# Sequence changes in a minibinder against a RidA family protein

The target was a RidA family protein from Pseudomonadota.

Target sequence: MFEGYRAAFETYGFSPAVKSGGFLFISGQVGARPDGSAPDNVADQTEWALKRVAELLRIAGLDLSDLVDVTSYHVDIENTLADFMEVKQRFIKSPFPAWSIIGISGLSLPELKVEIRAVAKLRD

Starting binder sequence: HLSSRDEIISIQMPDPFLRDKNGEPGKEYVIIIYDENGEPDEYYFDSRDEMVEFLKEFDEENP

Co-folded model of the target and the binder:
């Protein structure tokens, strides 16, 4: 039987985003274009990851300025962090959210270099 | 009674990176609202804009 369904929820067992307790919890967003392909450079991957975070925020009536806690995961961090930080500073403005930057051995596909997980505070 | 802040609300939308068993991306926009007993109530939409409007109205009706 063919199943038209919620891929993240039904197939992988997670919600792309969850509103609860005055917060929006955003599952890790990878640096992929809307068509599913990944740019071959970290700067473009970072931009797409942040745009995907921003889209989930928009659905909840928020934007990047509502972020309060962020963790980013970096493949080959010694060679990728500088390009990531250049893009991050263009998107993320003061007041800055809490942020952890973590080097990892890999993401779900070998071309992926960046993943961003975030929490935002809902507006009163 | 519960406000919209007390519920757990799952927000789901198509993501071309996530594929079903046939290698096809999901096409559904879904909001699931779980009540205090964990019982789900599922809402399906044709677009992201419809989801935005739904959540806005839900928050206004359940402050």
């Amino acid at each position: 039987m063919f199943e038209g369904y919620r891929a993240a929820f039904e197939t992988y067992g997670f919600s792309p985003a969850v509103k609860s307790g005055g917060f929006l919890f955003i599952s890790g967003q990878v640096g992929a274009r809307p068509d599913g392909s990944a740019p071959d450079n970290v700067a473009d991957q970072t931009e797409w990851a942040l745009k995907r975070v921003a889209e989930l925020l928009r659905i909840a009536g928020l934007d990047l300025s509502d972020l309060v806690d962020v963790t980013s995961y970096h493949v080959d961090i010694e060679n990728t962090l500088a390009d990531f930080m250049e893009v991050k500073q263009r998107f993320i403005k003061s007041p800055f959210p809490a942020w952890s930057i973590i080097g990892i051995s890999g993401l779900s596909l070998p071309e992926l270099k960046v993943e961003i997980r975030a929490v935002a505070k809902l507006r009163d | 009674h519960l406000s919209s802040r007390d519920e757990i609300i799952s927000i789901q939308m198509p993501d071309p990176f996530l594929r079903d068993k046939n290698g096809e991306p999901g096409k559904e926009y879904v909001i699931i609202i779980y009540d205090e007993n964990g019982e789900p109530d599922e809402y399906y939409f044709d677009s992201r804009d419809e989801m935005v409007e739904f959540l806005k109205e839900f928050d206004e009706e359940n402050p």

All structures and binding effects described here were predicted by computation, and none was measured experimentally.

## 1. Candidate L18I/R48S

When introduced into the starting binder, L18I/R48S was predicted to improve binding. At loop position 18, isoleucine kept leucine's contacts with target A8, Y12 and F14. In the binder's helix, R48 had formed a salt bridge with target E55 but lay near the positively charged target R58. Serine hydrogen-bonded to both and touched target I59. Relief of charge repulsion may have helped, although neither change was tested alone. This candidate became the working design.

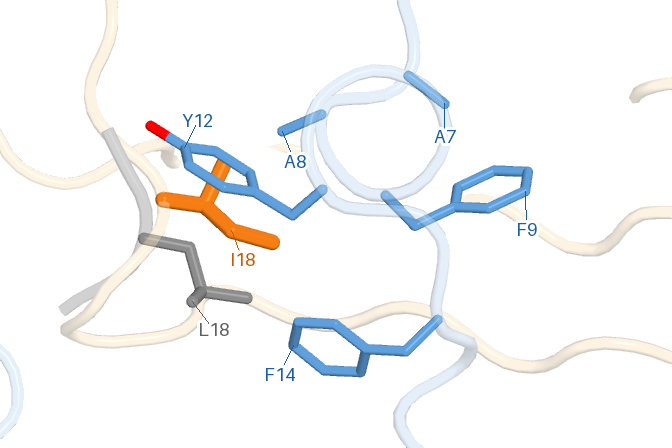
L18I beside target A8, F9, Y12 and F14, with the old side chain in gray, the new one in orange and target residues in blue. Dashes in these pictures mark polar contacts in a single prediction; the text goes by what most predictions agree on, which may be fewer bonds.

## 2. Candidate E28K

The E28K variant's engagement with the target was predicted to fade. Glutamate at this loop position had made no consistent contact, whereas lysine rested against target Y5. Elsewhere, binder M13 gained contact with target I59, and binder I11 lost its packing against target A17. These shifts did not clearly explain the decline, and the change was dropped.

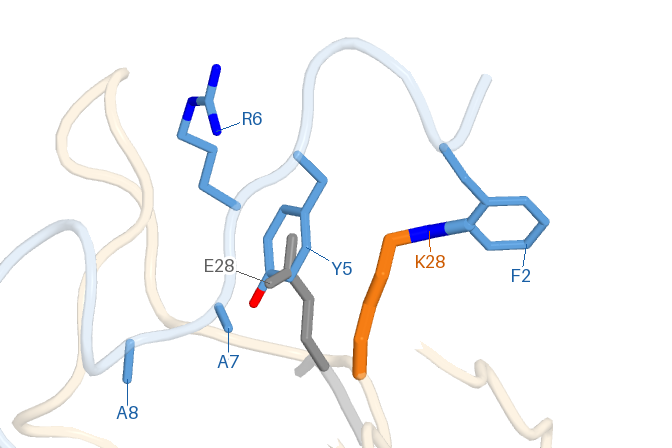
E28K near target F2, Y5 and R6.

## 3. Candidate S10W/E42F

With S10W/E42F in the binder, predicted binding went down. S10, in the first strand, had hydrogen-bonded to target S15, and E42, in the third, had lain against target Y5. The variant could not be placed reliably on the target. Crowding by tryptophan or loss of the acidic group could have been responsible, and neither change was kept.

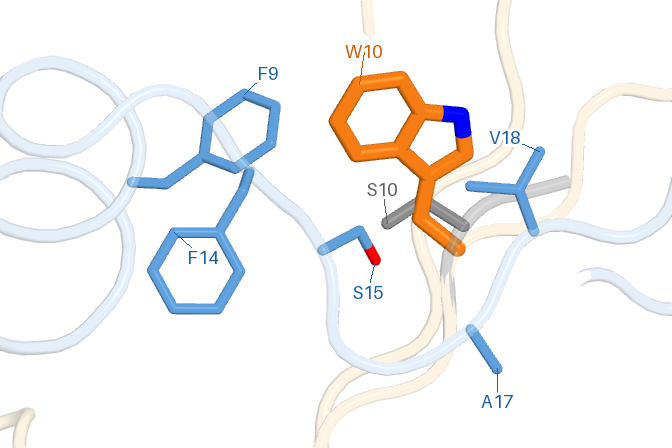
S10W near target F9, S15 and A17.

## 4. Candidate D49L/L55P

By the model's reckoning, D49L/L55P was a far weaker binder than the working design. In the binder's helix, D49 had formed a salt bridge with target R58, and L55 had touched target I59. No dependable complex emerged, but leucine cannot form a salt bridge and proline tends to disrupt helices, so either could have contributed. Both were discarded.

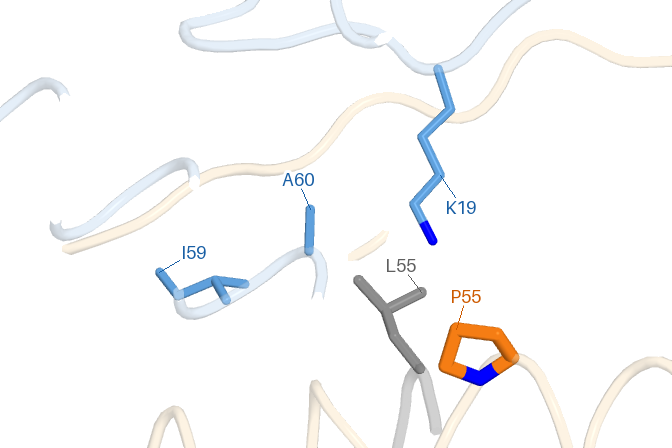
L55P near target K19, I59 and A60.

## 5. Candidate I11K/Y44R

For I11K/Y44R, the prediction was that binding deteriorated sharply. Binder I11, in the first strand, had shared a backbone hydrogen bond with target A17 and packed against target A17 and I59. Binder Y44, in the third strand, had only grazed target G4, Y5 and R6. The variant's placement was uncertain, but a charge in the nonpolar site of I11 seemed the likelier cause. The working design was retained.

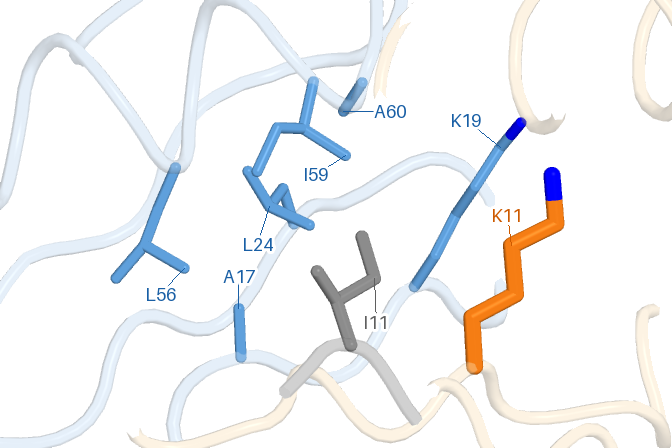
I11K laid onto the earlier design's pose, near target A17, L24, L56 and I59.

## 6. Candidate Y44R

Introduced alone, Y44R had essentially no effect on predicted binding. Arginine made no lasting contact in place of tyrosine's marginal ones, and it was not adopted. This tolerance pointed to I11K as the main source of the preceding loss.

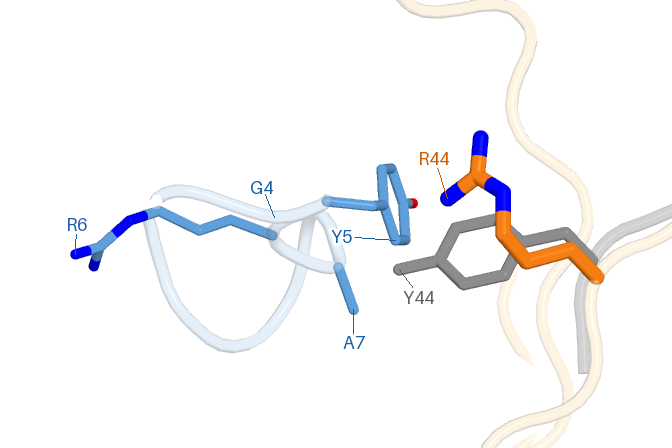
Y44R near target G4, Y5 and R6.

## 7. Candidate I11E

The I11E variant's computed engagement faded greatly. Isoleucine's fit against target A17 and I59 gave way to a complex with no well-defined arrangement. Side chains of either charge had now fared poorly here, suggesting a need for nonpolar packing. The working design kept I11.

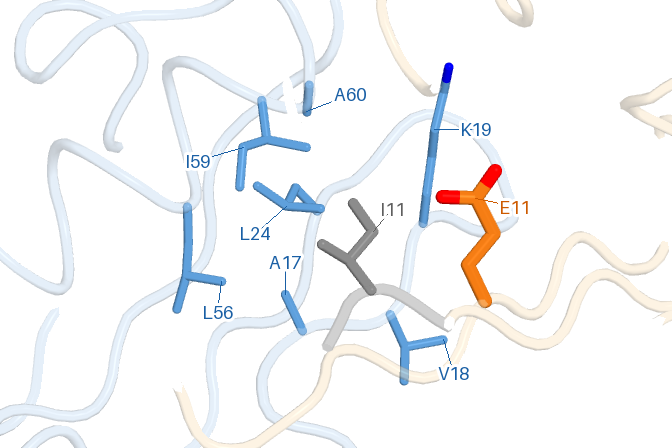
I11E laid onto the earlier design's pose, near target A17, K19, L56 and I59.

## 8. Candidate L55R

When L55R was made, predicted binding went down. Leucine had packed from the helix against target I59, whereas arginine hydrogen-bonded to that residue's backbone and leaned on target A60. Binder F17 and Y44 gained contacts with target Y12 and F2, respectively, but binder I11 lost its packing against target A17. The new interactions apparently did not make up for the lost hydrophobic ones, and L55 stayed.

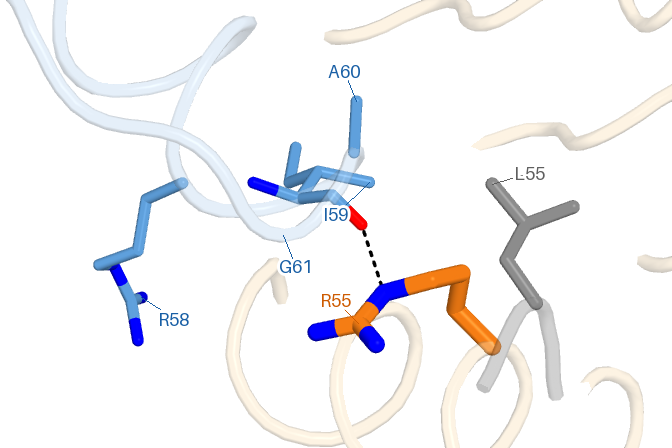
L55R near target R58, I59 and A60.

## 9. Candidate P40L/V52L

The model judged P40L/V52L about as good a binder as the working design. Neither residue at third-strand position 40 engaged the target consistently, and leucine at helix position 52 met target R58 and I59 as valine had. Binder Y44 gained contact with target F2, but the extra bulk brought no evident benefit, and the pair was set aside.

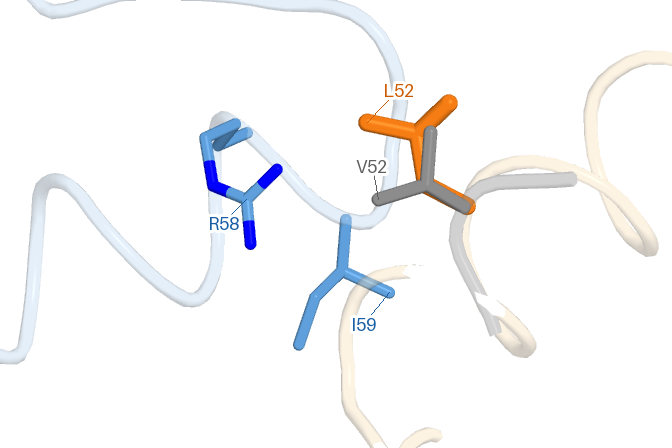
V52L near target R58 and I59.

## 10. Candidate P16I/Y44F

The result for P16I/Y44F was a large deterioration in predicted binding. Binder P16, in the loop after the first strand, had rested against target A32 and R52, and the variant yielded no trustworthy pose. Because the peripheral Y44 had already tolerated arginine, suspicion fell on losing the proline, whose ring may have held the loop in shape. Neither change was carried forward.

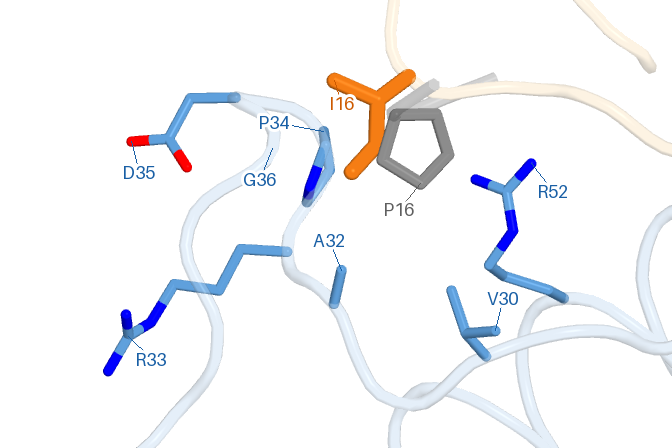
P16I laid onto the earlier design's pose, near target A32, P34, D35 and R52.

## 11. Candidate M13Q/P40V

Introducing M13Q/P40V impaired modelled binding. In the binder's loop, M13 had reached target R52, E55 and L56, whereas glutamine retained only L56. Binder P14 also lost its backbone hydrogen bond to target R52, although binder I11 gained contact with target K19. Position 40 still made no stable contact, so reduced nonpolar packing at position 13 was the more plausible cause. The working design stood.

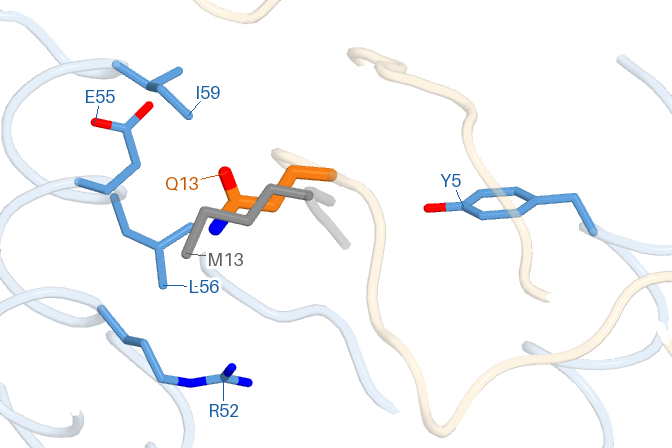
M13Q near target R52, E55 and L56.

## 12. Candidate S48A/L55I

The S48A/L55I variant's engagement was expected to remain steady. Alanine kept contact with target I59 but gave up serine's hydrogen bonds to target E55 and R58, while binder position 55 shifted from target I59 to A60. Binder E7 gained a backbone hydrogen bond to target S20, and binder F17 left target S108. The serine's bonds therefore looked dispensable, unless other shifts compensated. Neither change was adopted.

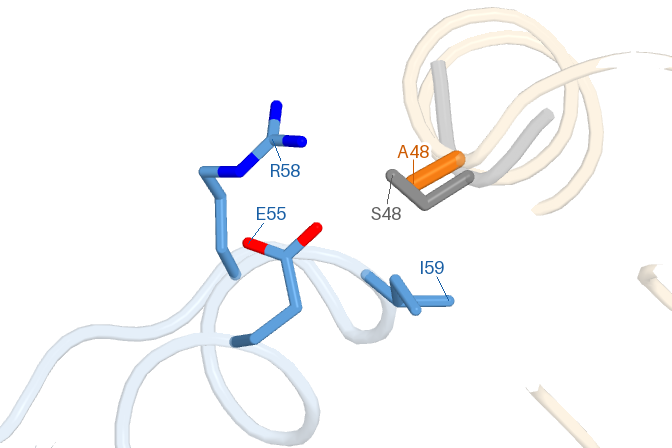
S48A near target E55, R58 and I59.

## 13. Candidate I11A

With I11A, predicted binding fell steeply. The packing of isoleucine against target A17 and I59 was again replaced by an unresolved binding mode. Alanine adds no charge and can still form backbone hydrogen bonds, so the site appeared to require hydrophobic bulk itself. The change was rejected.

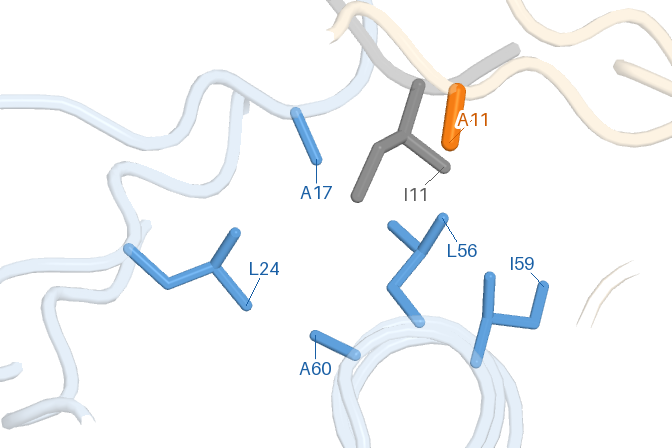
I11A near target A17, L24, L56 and I59.

## 14. Candidate F17L

By the model's estimate, F17L was a stronger binder than the working design. Phenylalanine at this loop position had touched target S108, whereas leucine settled against the nonpolar target V30. Binder P16 also gained contact with target P34, and binder R19 hydrogen-bonded to the backbone of target D35. The smaller hydrophobic side chain may have let the loop seat more closely. F17L joined the working design.

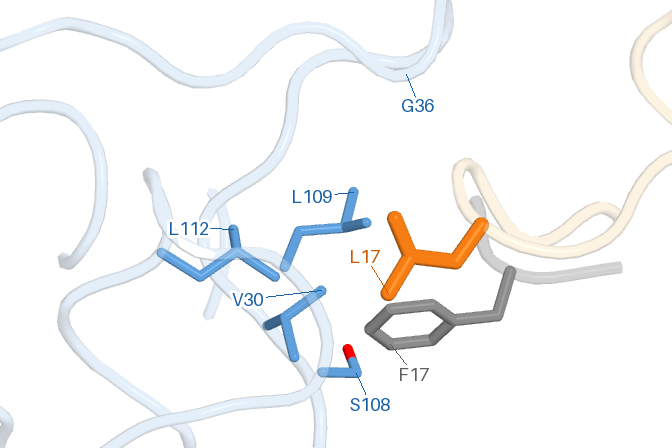
F17L near target V30, G36 and S108.

## 15. Candidate K21Y

For K21Y, computed binding deteriorated severely. Lysine at this loop position had no persistent target contact, and the tyrosine variant could not be positioned with confidence. The contacts thus offered no explanation, and K21 was retained.

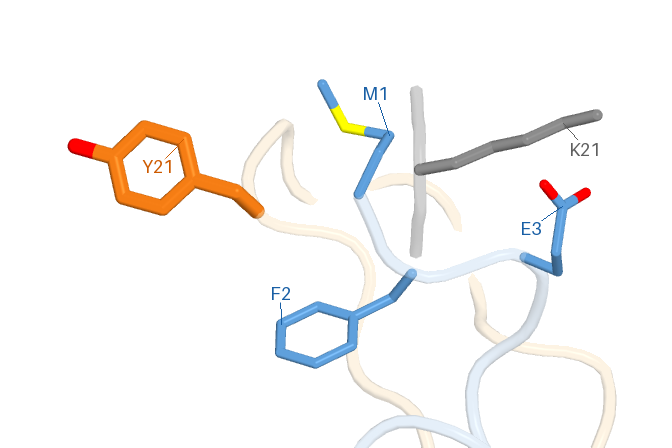
K21Y laid onto the earlier design's pose, near target M1, F2 and E3.

## 16. Candidate E7L/M13P

When introduced together, E7L/M13P improved predicted binding. Binder E7 had only skimmed target K19 and S20, whereas L7 made a backbone hydrogen bond to S20, and nearby binder R5 paired its backbone with target G21. Proline at position 13 kept methionine's contact with target L56 and exchanged target R52 and E55 for target P16 and I59. Further along that loop, binder P14 lost its bond to target R52, and binder P16 moved from target A32 and P34 to D35 and G36.

A rigid nonpolar ring may have suited position 13 better than the flexible methionine or polar glutamine, but its contribution could not be separated from that of E7L. Both changes entered the working design.

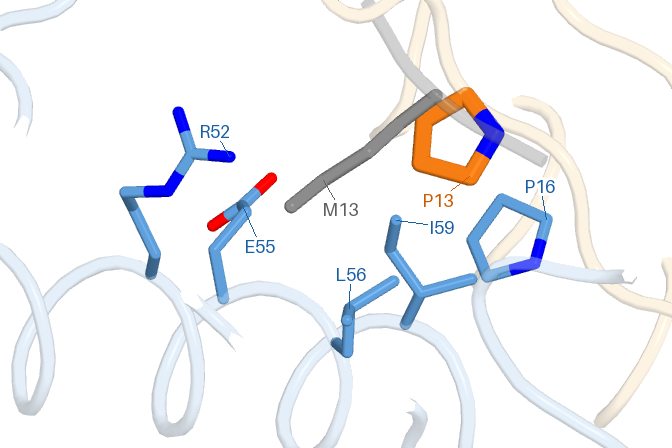
M13P near target P16, L56 and I59.

## 17. Candidate I9Q/S48I

The I9Q/S48I variant's modelled engagement weakened greatly. In the first strand, glutamine preserved isoleucine's backbone hydrogen bond and packing with target K19. Isoleucine at position 48 touched target E55 but lacked serine's hydrogen bonds and its contact with target I59, and binder E42 lost its packing against target R6. Since alanine had forgone the same bonds without evident cost, bulk at 48 or polarity at 9 seemed more likely to blame. Both changes were dropped.

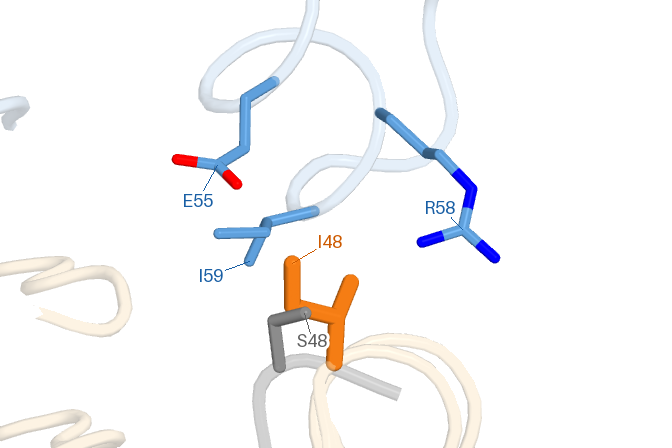
S48I near target E55, R58 and I59.

## 18. Candidate Q12M/L17G

Making Q12M/L17G lowered predicted binding. In the first strand, methionine kept glutamine's packing against target Y5, F9 and P16, but the backbone hydrogen bond to Y5 disappeared. Glycine lost leucine's contact, by then with target G36. Binder P16 and I18 also withdrew from target D35 and G36 and from target A8, respectively, while binder D15 met target Y5. Glycine may have loosened the loop, although its effect was not isolated. The working design was unchanged.

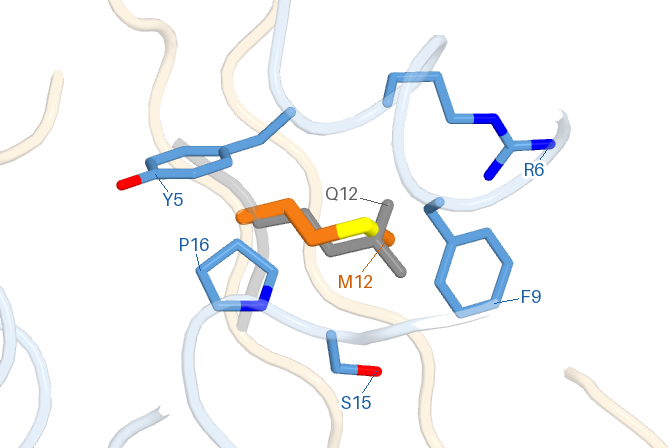
Q12M near target Y5, F9 and P16.

## 19. Candidate I9D/D59W

The model rated I9D/D59W a far weaker binder than the working design. Both original residues had engaged target K19, I9 through backbone pairing and packing, and the helical D59 through a salt bridge. No reliable complex was obtained. Aspartate is poorly suited to strands and tryptophan cannot supply a negative charge, so either could have contributed. Neither was kept.

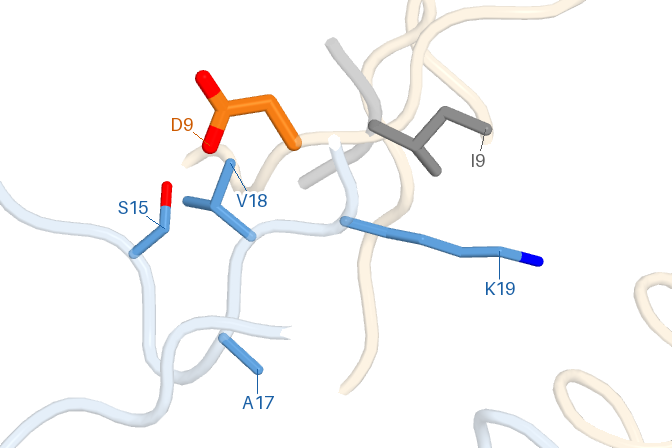
I9D laid onto the earlier design's pose, near target A17, V18 and K19.

## The final design and the target's preferences

The best design overall was candidate 16, which carried E7L/M13P/F17L/L18I/R48S. It was predicted to bind far better than the starting sequence, and its interface was modelled with confidence.

Final binder sequence: HLSSRDLIISIQPPDPLIRDKNGEPGKEYVIIIYDENGEPDEYYFDSSDEMVEFLKEFDEENP

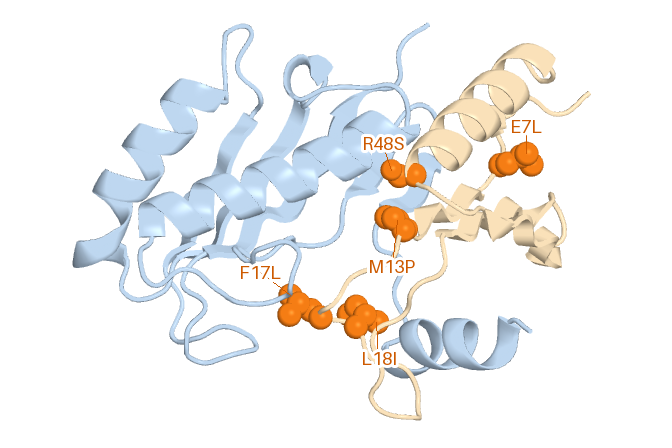
The final complex, with the target in pale blue, the binder in pale orange and side chains that differ from the start as orange spheres.

The predictions favored a binder whose first strand paired with the target backbone, I9 with target K19 and I11 with target A17. Position 11 showed the clearest need for a bulky hydrophobic side chain, since alanine and charged residues fared far worse. Binder S10 and Q12 added hydrogen bonds, although they were varied only alongside other changes.

In the following loop, the predictions favored proline at binder positions 13 and 16 and aliphatic side chains at 17 and 18, the last facing target A8, F9, Y12 and F14. Of these, only leucine at 17 was supported by an isolated change. In the binder's helix, they favored a small residue at 48, nonpolar residues at 51, 52 and 55 around target I59, and acidic residues at 49 and 59 opposite target R58 and K19.

Binder positions 40 and 44 appeared comparatively tolerant. The predictions argued against arginine or proline at binder position 55, lysine at 28 and tyrosine at 21. On the weaker evidence of paired changes, they also disfavored polar residues at 9 and 13, bulky ones at 10 and 48, and glycine at 17.